Side-chain replacements in a nanobody against a TIGR02453 family protein

The target is a TIGR02453 family protein from Eubacteriales: MFEGFSGATVDFMWGIRFNNEKSWFEAHKEEYLTHFQRPMKALANEVYDRFLDKHPDLDLVCKVSRIYRDARRLFGRGPYKDHLWLSLVRPHVEPGSEPVFWFELEPEGWSCGMGFWMAPAVTMAKLRARMDRDPKPMEQLARRLNKQDQFILEGEDYKRPKAAPSPLLQPWYSKKSFALSHSAPHQELLWSHDLADTLVDSFEFLLPYYQYILSLSGDPDPRQA

The starting binder is a nanobody: EVQLLESGGGEVQPGGSLRLSCAASGFTIKNSSLSWYRQAPGKQREWVSTIKKNGVALYAESVKGRFTISRDNAKNTLYLQMSSLRAEDTAVYYCATQPRTIGWGFDDPPMYWGQGTLVTVKP

Co-folded model of the target and the binder:
């Protein structure tokens, strides 16, 4: 059962950021396991179990990131990440082809949400075609998002976006990729079981957006003649 | 070539205010997370504040309520407004680009640093 991260979690993350070498990591490995890795796995397992109990028809698996960087992607940094995340994803799909649910803990704070790191161009084209053909479902989702202040629509816009069917849809229509995200500083929530409750509630809130995007897979590719 | 150039440091009395600037070149700041760090003599470099690509601002507890991070995308410039300054705020302040493009850490690009600007708060 997840019982919270701690100040030792945060101390470890700053420590590895500024002492990113094997000798420091090995000397602090018990702190990593006790205060970061095992709590992250516990959180992931609890959130996954509770979310899937409510939605047994979702075909999701839970993943927790590893602390080790890819040797080909070091870029002059040391071999260890200074942050970890968990994600809920569909198995056996092309990496990045579908949105994911995530929670990330980093030295500066935390985030959670649902979306793409880099959405396939075809998916965004299908989304825009859906909005052109039948704007009402996405307008309902856009209004729903706009009525609250926990999650925001983030993502890079096209330089010259086409006009959306309505002003309400323009932020969505303009995106090259997107996520619905919440970002916050470290806070009391992280130190208790309440974080697990918050993540389950957050993924519940985001689920209609996730399902709408998944429903695009059956649509024809509007870019083909 | 990515370059970050800080300015606006100087001497100030306790309780005073300063505004630091970080002029960026070689990249567009609207597509990056950007941070301020500081290093006092004989101490480890410490994080002060980050503004994420999506505009969310995060602060170290020691500066929360006294410092405000912001950016001007048209000028490609990051700012740190410091108020209610204390002796313990004395440090060289650095701006840095944060490696992630969205709020979760799949892409991990290199960290780039400025050369720093000195802030001295008289005892």
């Amino acid at each position: 059962m997840f019982e919270g991260f701690s100040g030792a979690t945060v101390d470890f993350m700053w420590g590895i950021r500024f002492n990113n070498e094997k000798s420091w990591f090995e000397a602090h490995k018990e702190e990593y396991l006790t205060h970061f890795q095992r709590p992250m796995k516990a959180l992931a397992n609890e959130v996954y179990d509770r979310f899937l109990d409510k939605h047994p028809d979702l075909d999701l698996v839970c993943k927790v990131s590893r602390i080790y960087r890819d040797a080909r992607r070091l870029f002059g940094r040391g071999p260890y990440k200074d942050h970890l995340w968990l994600s809920l994803v569909r198995p056996h799909v092309e990496p990045g082809s579908e949105p994911v649910f995530w929670f990330e803990l980093e030295p500066e704070g935390w985030s959670c949400g649902m979306g793409f790191w880099m959405a396939p161009a075809v998916t965004m084209a299908k989304l825009r075609a859906r909005m052109d053909r039948d704007p009402k479902p996405m307008e309902q989702l856009a209004r729903r998002l706009n009525k609250q202040d926990q999650f925001i629509l983030e993502g890079e816009d096209y330089k010259r976006p086409k006009a959306a069917p309505s002003p309400l849809l323009q932020p969505w229509y303009s995106k090259k990729s997107f996520a619905l995200s919440h970002s916050a500083p470290h806070q009391e929530l992280l130190w208790s079981h309440d974080l697990a409750d918050t993540l389950v509630d957050s993924f519940e809130f985001l689920l209609p957006y996730y399902q709408y995007i998944l429903s695009l897979s059956g649509d024809p590719d509007p870019r083909q003649a | 070539e990515v370059q970050l150039l800080e300015s606006g440091g100087g001497e100030v009395q306790p309780g005073g205010s300063l505004r630091l600037s970080c002029a960026a070149s070689g990249f567009t700041i609207k597509n990056s997370s950007l941070s301020w760090y500081r290093q006092a003599p004989g101490k480890q470099r410490e994080w002060v504040s980050t503004i994420k690509k999506n505009g969310v601002a995060l602060y170290a507890e020691s500066v929360k309520g006294r410092f405000t991070i912001s950016r001007d995308n048209a000028k490609n410039t990051l700012y740190l407004q410091m108020s209610s300054l204390r002796a313990e705020d004395t440090a060289v302040y650095y701006c840095a680009t944060q490696p992630r493009t969205i709020g979760w850490g799949f892409d991990d690009p290199p960290m780039y640093w400025g050369q720093g600007t000195l802030v001295t708060v008289k005892p």

The target site includes strands bearing aromatic residues (Trp85, Trp102) and polar ones (Glu106, Glu154, Ser183). Loops contribute Trp117, Phe75 and several arginines, while Trp14, Arg17 and Phe18 form a helical patch. Numbering is sequential along each chain and follows no antibody scheme.

All structures and outcomes here are computed predictions, untested by experiment. Each variant is built on and compared with the baseline, the best design so far.

Q: The backbone of binder Pro109, in CDR3, hydrogen-bonds to target Arg77. What does Pro109 to Glu do?

A: It is computed to be unfavorable, and the baseline stays. No reliable pose emerges. Glutamate might seem to suit a nearby arginine, but proline's rigidity may matter more.

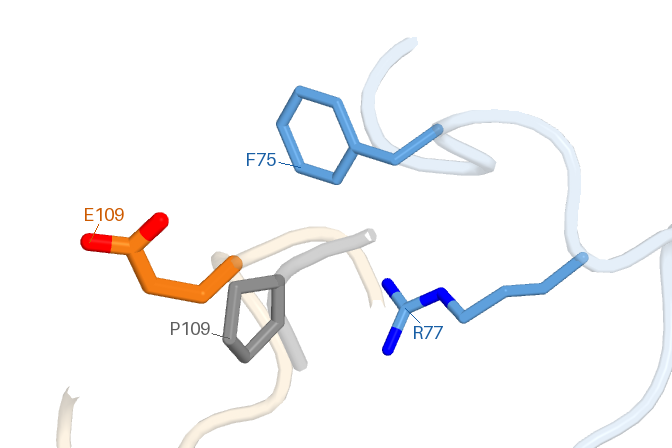
Binder Pro109 to Glu, with the old side chain gray, the new one orange, and target Phe75 and Arg77 blue. The close-ups each come from a single predicted structure, whose polar contacts are dashed; the text counts only contacts that most of the models share.

Q: Binder Trp104, in CDR3, rests against target Val100, Trp102 and Trp117. How does Trp104 to Phe fare?

A: The variant is superior by the score and becomes the baseline. Phenylalanine keeps those partners and adds target Phe116, so the smaller ring may settle better in this version of the loop.

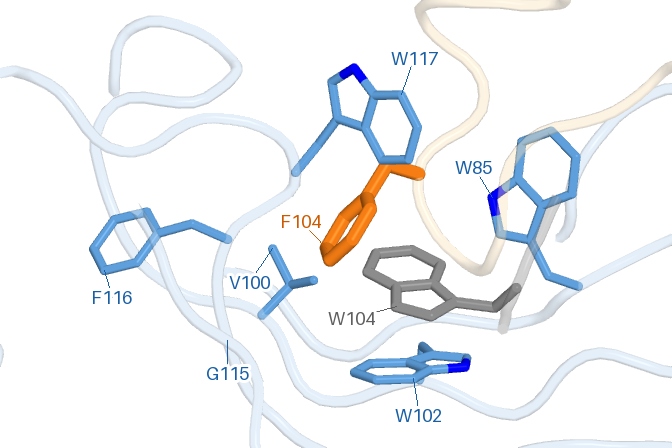
Binder Trp104 to Phe, with the old binder overlaid on the new pose, among target Val100, Trp102, Phe116 and Trp117.

Q: In the binder's CDR3, Phe106 now lacks a consistent partner, and Pro110 lies against target Phe75. What follows from Phe106 to Arg with Pro110 to Glu?

A: The calculation strongly disfavors the pair, which is dropped. The binder cannot be placed with confidence. Losing proline's contact with an aromatic ring could contribute, but neither replacement is isolated.

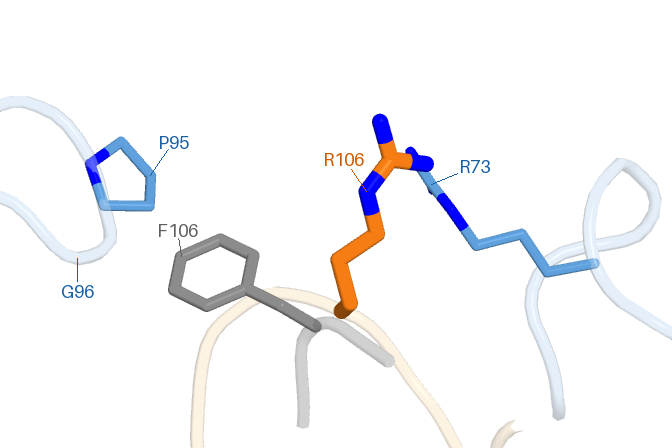
Binder Phe106 to Arg, shown with target Arg73, Pro95 and Gly96.

Q: Binder Thr50, in CDR2, grazes target Glu108. Binder Asp107, in CDR3, forms a salt bridge with target Arg73 and contacts target Trp117. What about Thr50 to Arg with Asp107 to Asn?

A: Together they are predicted to be harmful and are not kept. The pose is uncertain, leaving the cause open, though a long arginine might crowd the space threonine occupied.

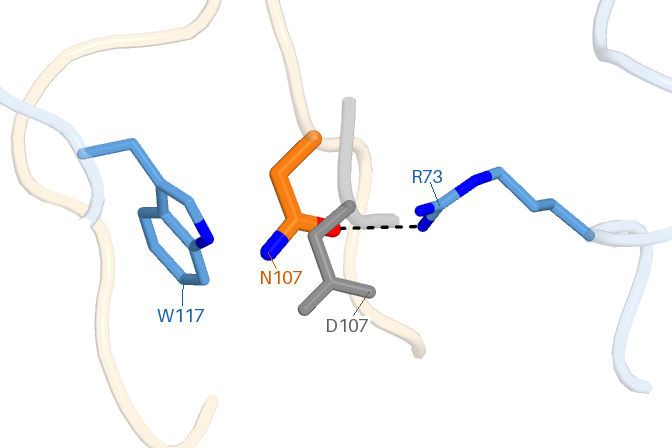
Binder Asp107 to Asn, beside target Arg73 and Trp117.

Q: Neither Lys53 in the binder's CDR2 nor Phe106 in its CDR3 touches the target consistently. How do Lys53 to Gln and Phe106 to Pro affect things?

A: The modelled interaction gets much stronger, and both enter the baseline. Gln53 brushes target Gly155 and Glu156, while binder Pro106 and Arg100 both settle against target Trp117. Proline may brace the loop in a useful shape, although the credit belongs to the pair.

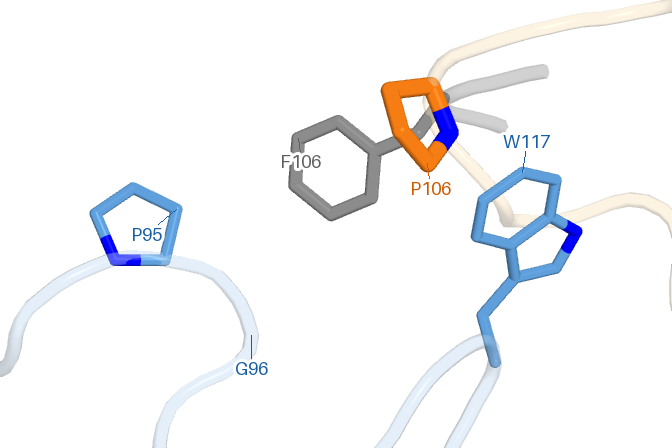
Binder Phe106 to Pro, with target Pro95, Gly96 and Trp117.

Q: Binder Ile102, in CDR3, contacts target Trp102. What is the effect of Ile102 to Phe?

A: It is predicted to be harmless but no real help, so the baseline stands. The ring keeps that contact and also reaches target Trp117, Glu154 and Ala179. The contacts do not explain why this wider reach brings no gain.

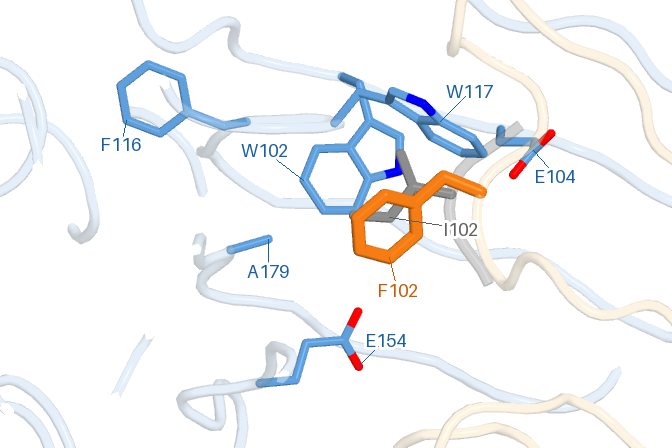
Binder Ile102 to Phe, among target Trp102, Trp117, Glu154 and Ala179.

Q: While binder Ile102 leans on target Trp102, its CDR3 neighbor Gly105 only skims target Trp117. How does Ile102 to Met with Gly105 to Trp compare?

A: The variant is about level by the score and is not adopted. Met102 meets target Phe116, Trp117 and Ala179, and Trp105 meets target Gly96 and Trp117. Meanwhile, binder Asn54 loses its hydrogen bond to target Glu154, perhaps offsetting the added packing.

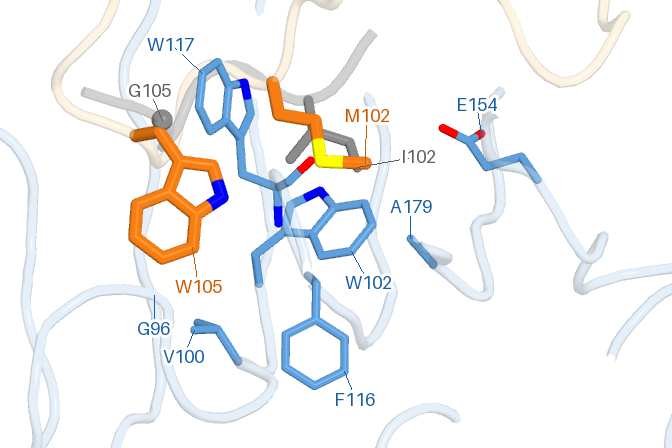
Binder Ile102 to Met and Gly105 to Trp, with target Gly96, Phe116, Trp117 and Ala179.

Q: Binder Arg100, in CDR3, lies along target Trp117 and hydrogen-bonds to its backbone. What happens with Arg100 to Leu?

A: The modelled interaction gets weaker, so arginine stays. Leucine preserves the packing, and binder framework Arg45 gains contact with target Phe18. However, a hydrocarbon side chain cannot supply the hydrogen bond, which probably accounts for the cost.

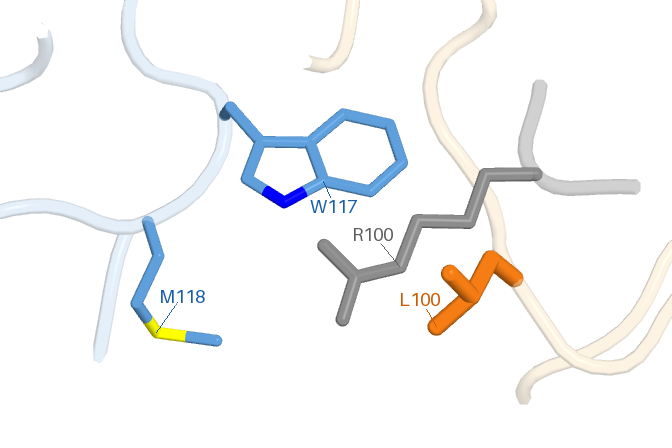
Binder Arg100 to Leu, next to target Trp117 and Met118.

Q: Binder Asn54, in CDR2, contacts target Ile152 and hydrogen-bonds to target Glu154, Ser181 and Ser183. Binder Thr50, Asp107 and Pro109 still meet target Glu108, Arg73 and Arg77, respectively. What comes of combining Thr50 to Tyr, Asn54 to Lys, Asp107 to Leu and Pro109 to Tyr?

A: This set is computed to be highly unfavorable and is discarded. It yields no dependable pose. Added bulk, disrupted hydrogen bonds and a looser CDR3 are all possible causes.

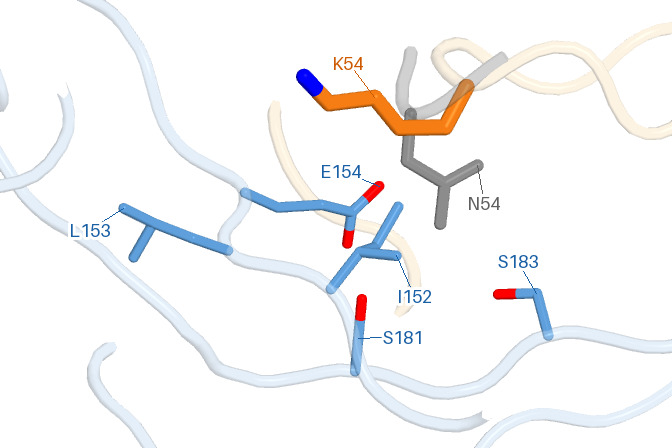
Binder Asn54 to Lys, with target Ile152, Glu154, Ser181 and Ser183.

Q: Binder Asp107 pairs with target Arg73 and touches target Trp117. What does Asp107 to Glu do alone?

A: The calculation is essentially indifferent, and aspartate is retained. The longer glutamate makes only glancing contact with target Arg73, giving up both the salt bridge and the tryptophan contact. Neither therefore seems essential.

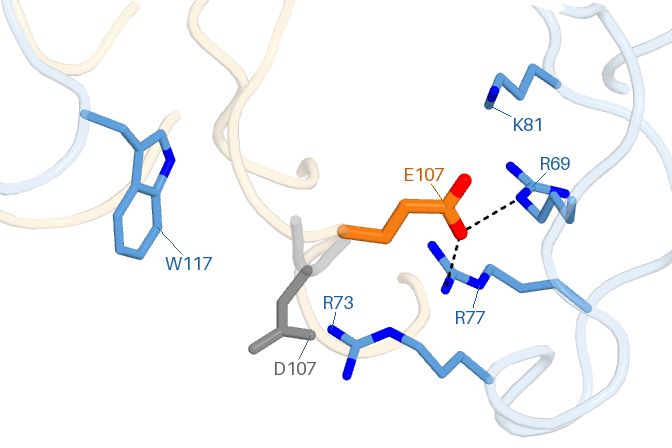
Binder Asp107 to Glu, near target Arg69, Arg73, Arg77 and Trp117.

Q: Binder Leu58, in CDR2, nestles against target Glu108, Ala184 and Pro185. How does Leu58 to His fare?

A: It is far inferior by the score, and leucine remains. Histidine still touches target Ala184 and Pro185 and hydrogen-bonds to the backbone of target Glu108, while binder Asn54 loses its bond to target Ser181. A flat, polar ring may fit here less well than leucine and shift CDR2.

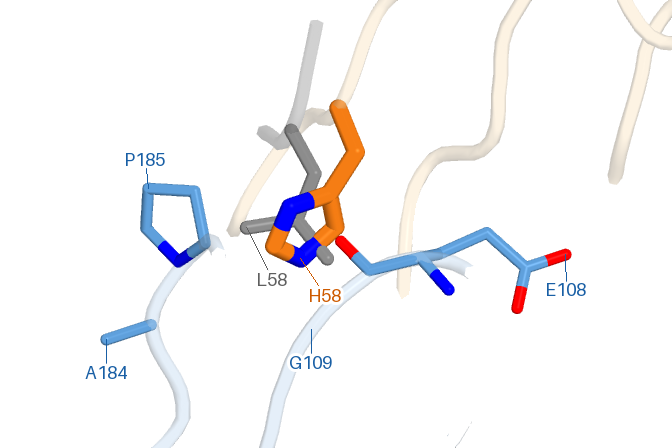
Binder Leu58 to His, beside target Glu108, Ala184 and Pro185.

Q: Binder Asn31, in CDR1, contacts target Glu156, and binder Lys52, in CDR2, forms a salt bridge with target Glu106 and touches target Ser183. In CDR3, Thr101 grazes target Glu104, Ser111 and Glu154, and Pro110 meets target Phe75. What results from Asn31 to Lys, Lys52 to His, Thr101 to His and Pro110 to Phe?

A: The combination is predicted to be very harmful and is set aside. Its placement on the target is unresolved. Histidine, being mostly uncharged, would be a poor substitute in the salt bridge, but any of these replacements could contribute.

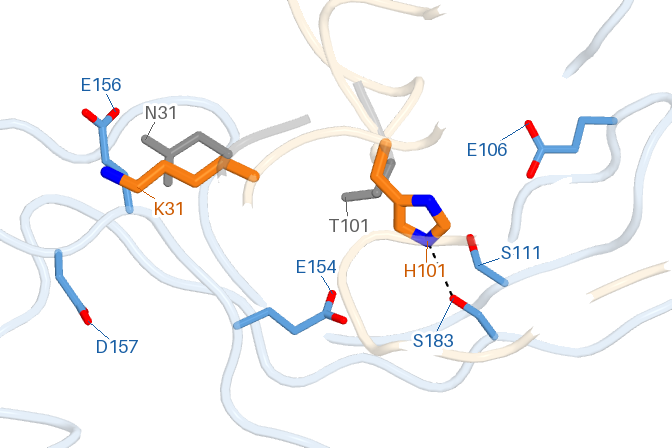
Binder Thr101 to His and Asn31 to Lys, with target Glu106, Ser111, Glu154 and Glu156.

Q: Binder Asp108, in CDR3, forms salt bridges with target Arg69 and Arg77, and its backbone hydrogen-bonds to the latter. Binder Asn54 bonds to target Glu154, Ser181 and Ser183, binder Gly105 skims target Trp117, and binder Asp107 pairs with target Arg73. What about Asn54 to Gln, Gly105 to Glu, Asp107 to Ile and Asp108 to Glu?

A: The calculation disfavors this variant, leaving the baseline unchanged. Gln54 keeps target Ile152 and the serines but loses target Glu154. Binder Glu105 finds no lasting partner, binder Ile107 rests on target Arg73, and binder Glu108 merely brushes target Phe75. Binder Arg100 also stops packing against target Trp117. The lost Asp108 salt bridges are a plausible, unproven cause.

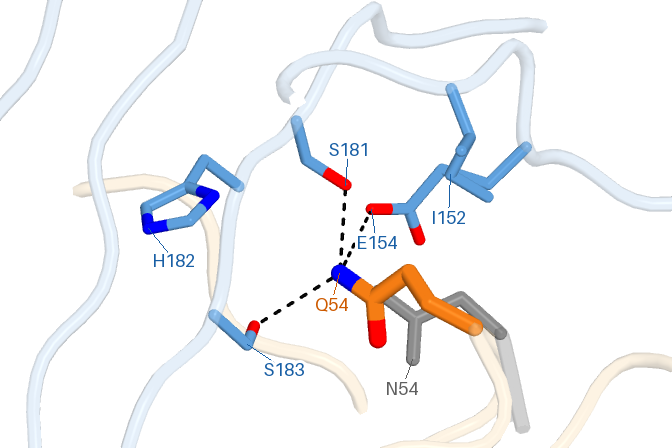
Binder Asn54 to Gln, among target Ile152, Glu154, Ser181 and Ser183.

Q: Binder Asn54 has its hydrogen bonds to target Glu154, Ser181 and Ser183, and binder Pro106 sits on target Trp117. How does Asn54 to His with Pro106 to Leu turn out?

A: The modelled interaction gets much weaker, and neither is kept. With no trustworthy pose, one can only suspect that histidine fits the polar network poorly or that leucine relaxes the loop.

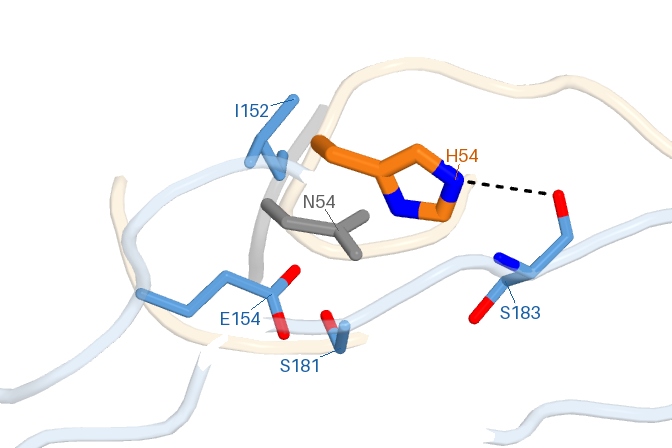
Binder Asn54 to His, shown with target Ile152, Glu154, Ser181 and Ser183.

Q: Binder Thr28 and Leu34, in CDR1, have no regular target partners. Binder Ile102 touches target Trp102, and binder Phe104 now lies among target Trp85, Val100, Trp102 and Trp117. What follows from Thr28 to Asp, Leu34 to Thr, Ile102 to Phe and Phe104 to Trp?

A: The set is computed to be favorable and becomes the baseline. Asp28 and Thr34 likewise make no lasting contact, while Phe102 meets target Trp117, Glu154 and Ala179. Binder Trp104 keeps phenylalanine's partners, adds target Glu104 and Phe116, and makes backbone hydrogen bonds with target Trp85 and Glu104. Binder Arg100 loses its packing against target Trp117. Since phenylalanine was earlier favored at binder position 104, the better ring probably depends on its neighbors, though no replacement here can be credited alone.

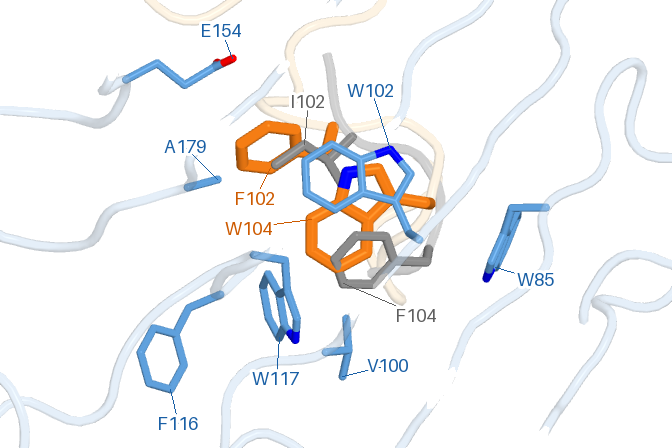
Binder Phe104 to Trp and Ile102 to Phe, among target Trp85, Trp102, Trp117, Glu154 and Ala179.

This variant is the best design overall: EVQLLESGGGEVQPGGSLRLSCAASGFDIKNSSTSWYRQAPGKQREWVSTIKQNGVALYAESVKGRFTISRDNAKNTLYLQMSSLRAEDTAVYYCATQPRTFGWGPDDPPMYWGQGTLVTVKP

It is far superior to the start by the score, and its interface is predicted with confidence. It carries Thr28 to Asp, Leu34 to Thr, Lys53 to Gln, Ile102 to Phe and Phe106 to Pro, with position 104 back at tryptophan.

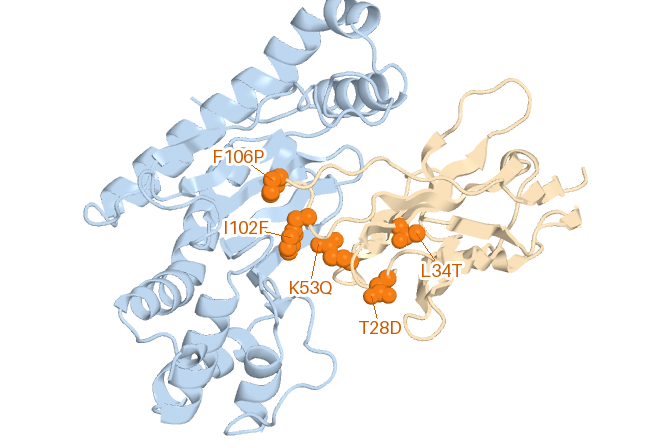
The whole final complex, with the target pale blue, the binder pale orange and side chains that differ from the start as orange spheres.

Against this target, the predictions favor a CDR3 that covers the aromatic surface around target Trp117, using an aromatic ring at binder position 104, a hydrophobic side chain at 102 and proline at 106. Further along, binder Asp108 offers a short acid to target Arg69 and Arg77, and binder Pro109 and Pro110 meet target Arg77 and Phe75. Binder position 107 accepts either acid.

In CDR2, they favor positive Lys52 opposite target Glu106, the amides Gln53 and Asn54 at target Glu154, and aliphatic Leu58 against target Ala184 and Pro185. Binder framework Tyr37 and Trp47, never varied, cover the helical patch.

In the binder, the predictions argue against histidine at 58, glutamate at 109 and leucine at 100, even though Arg100 has no steady contact in the final model. Replacing Thr50, Lys52, Asn54, Asp108 or Pro110 also looks risky, although that evidence comes only from combined replacements.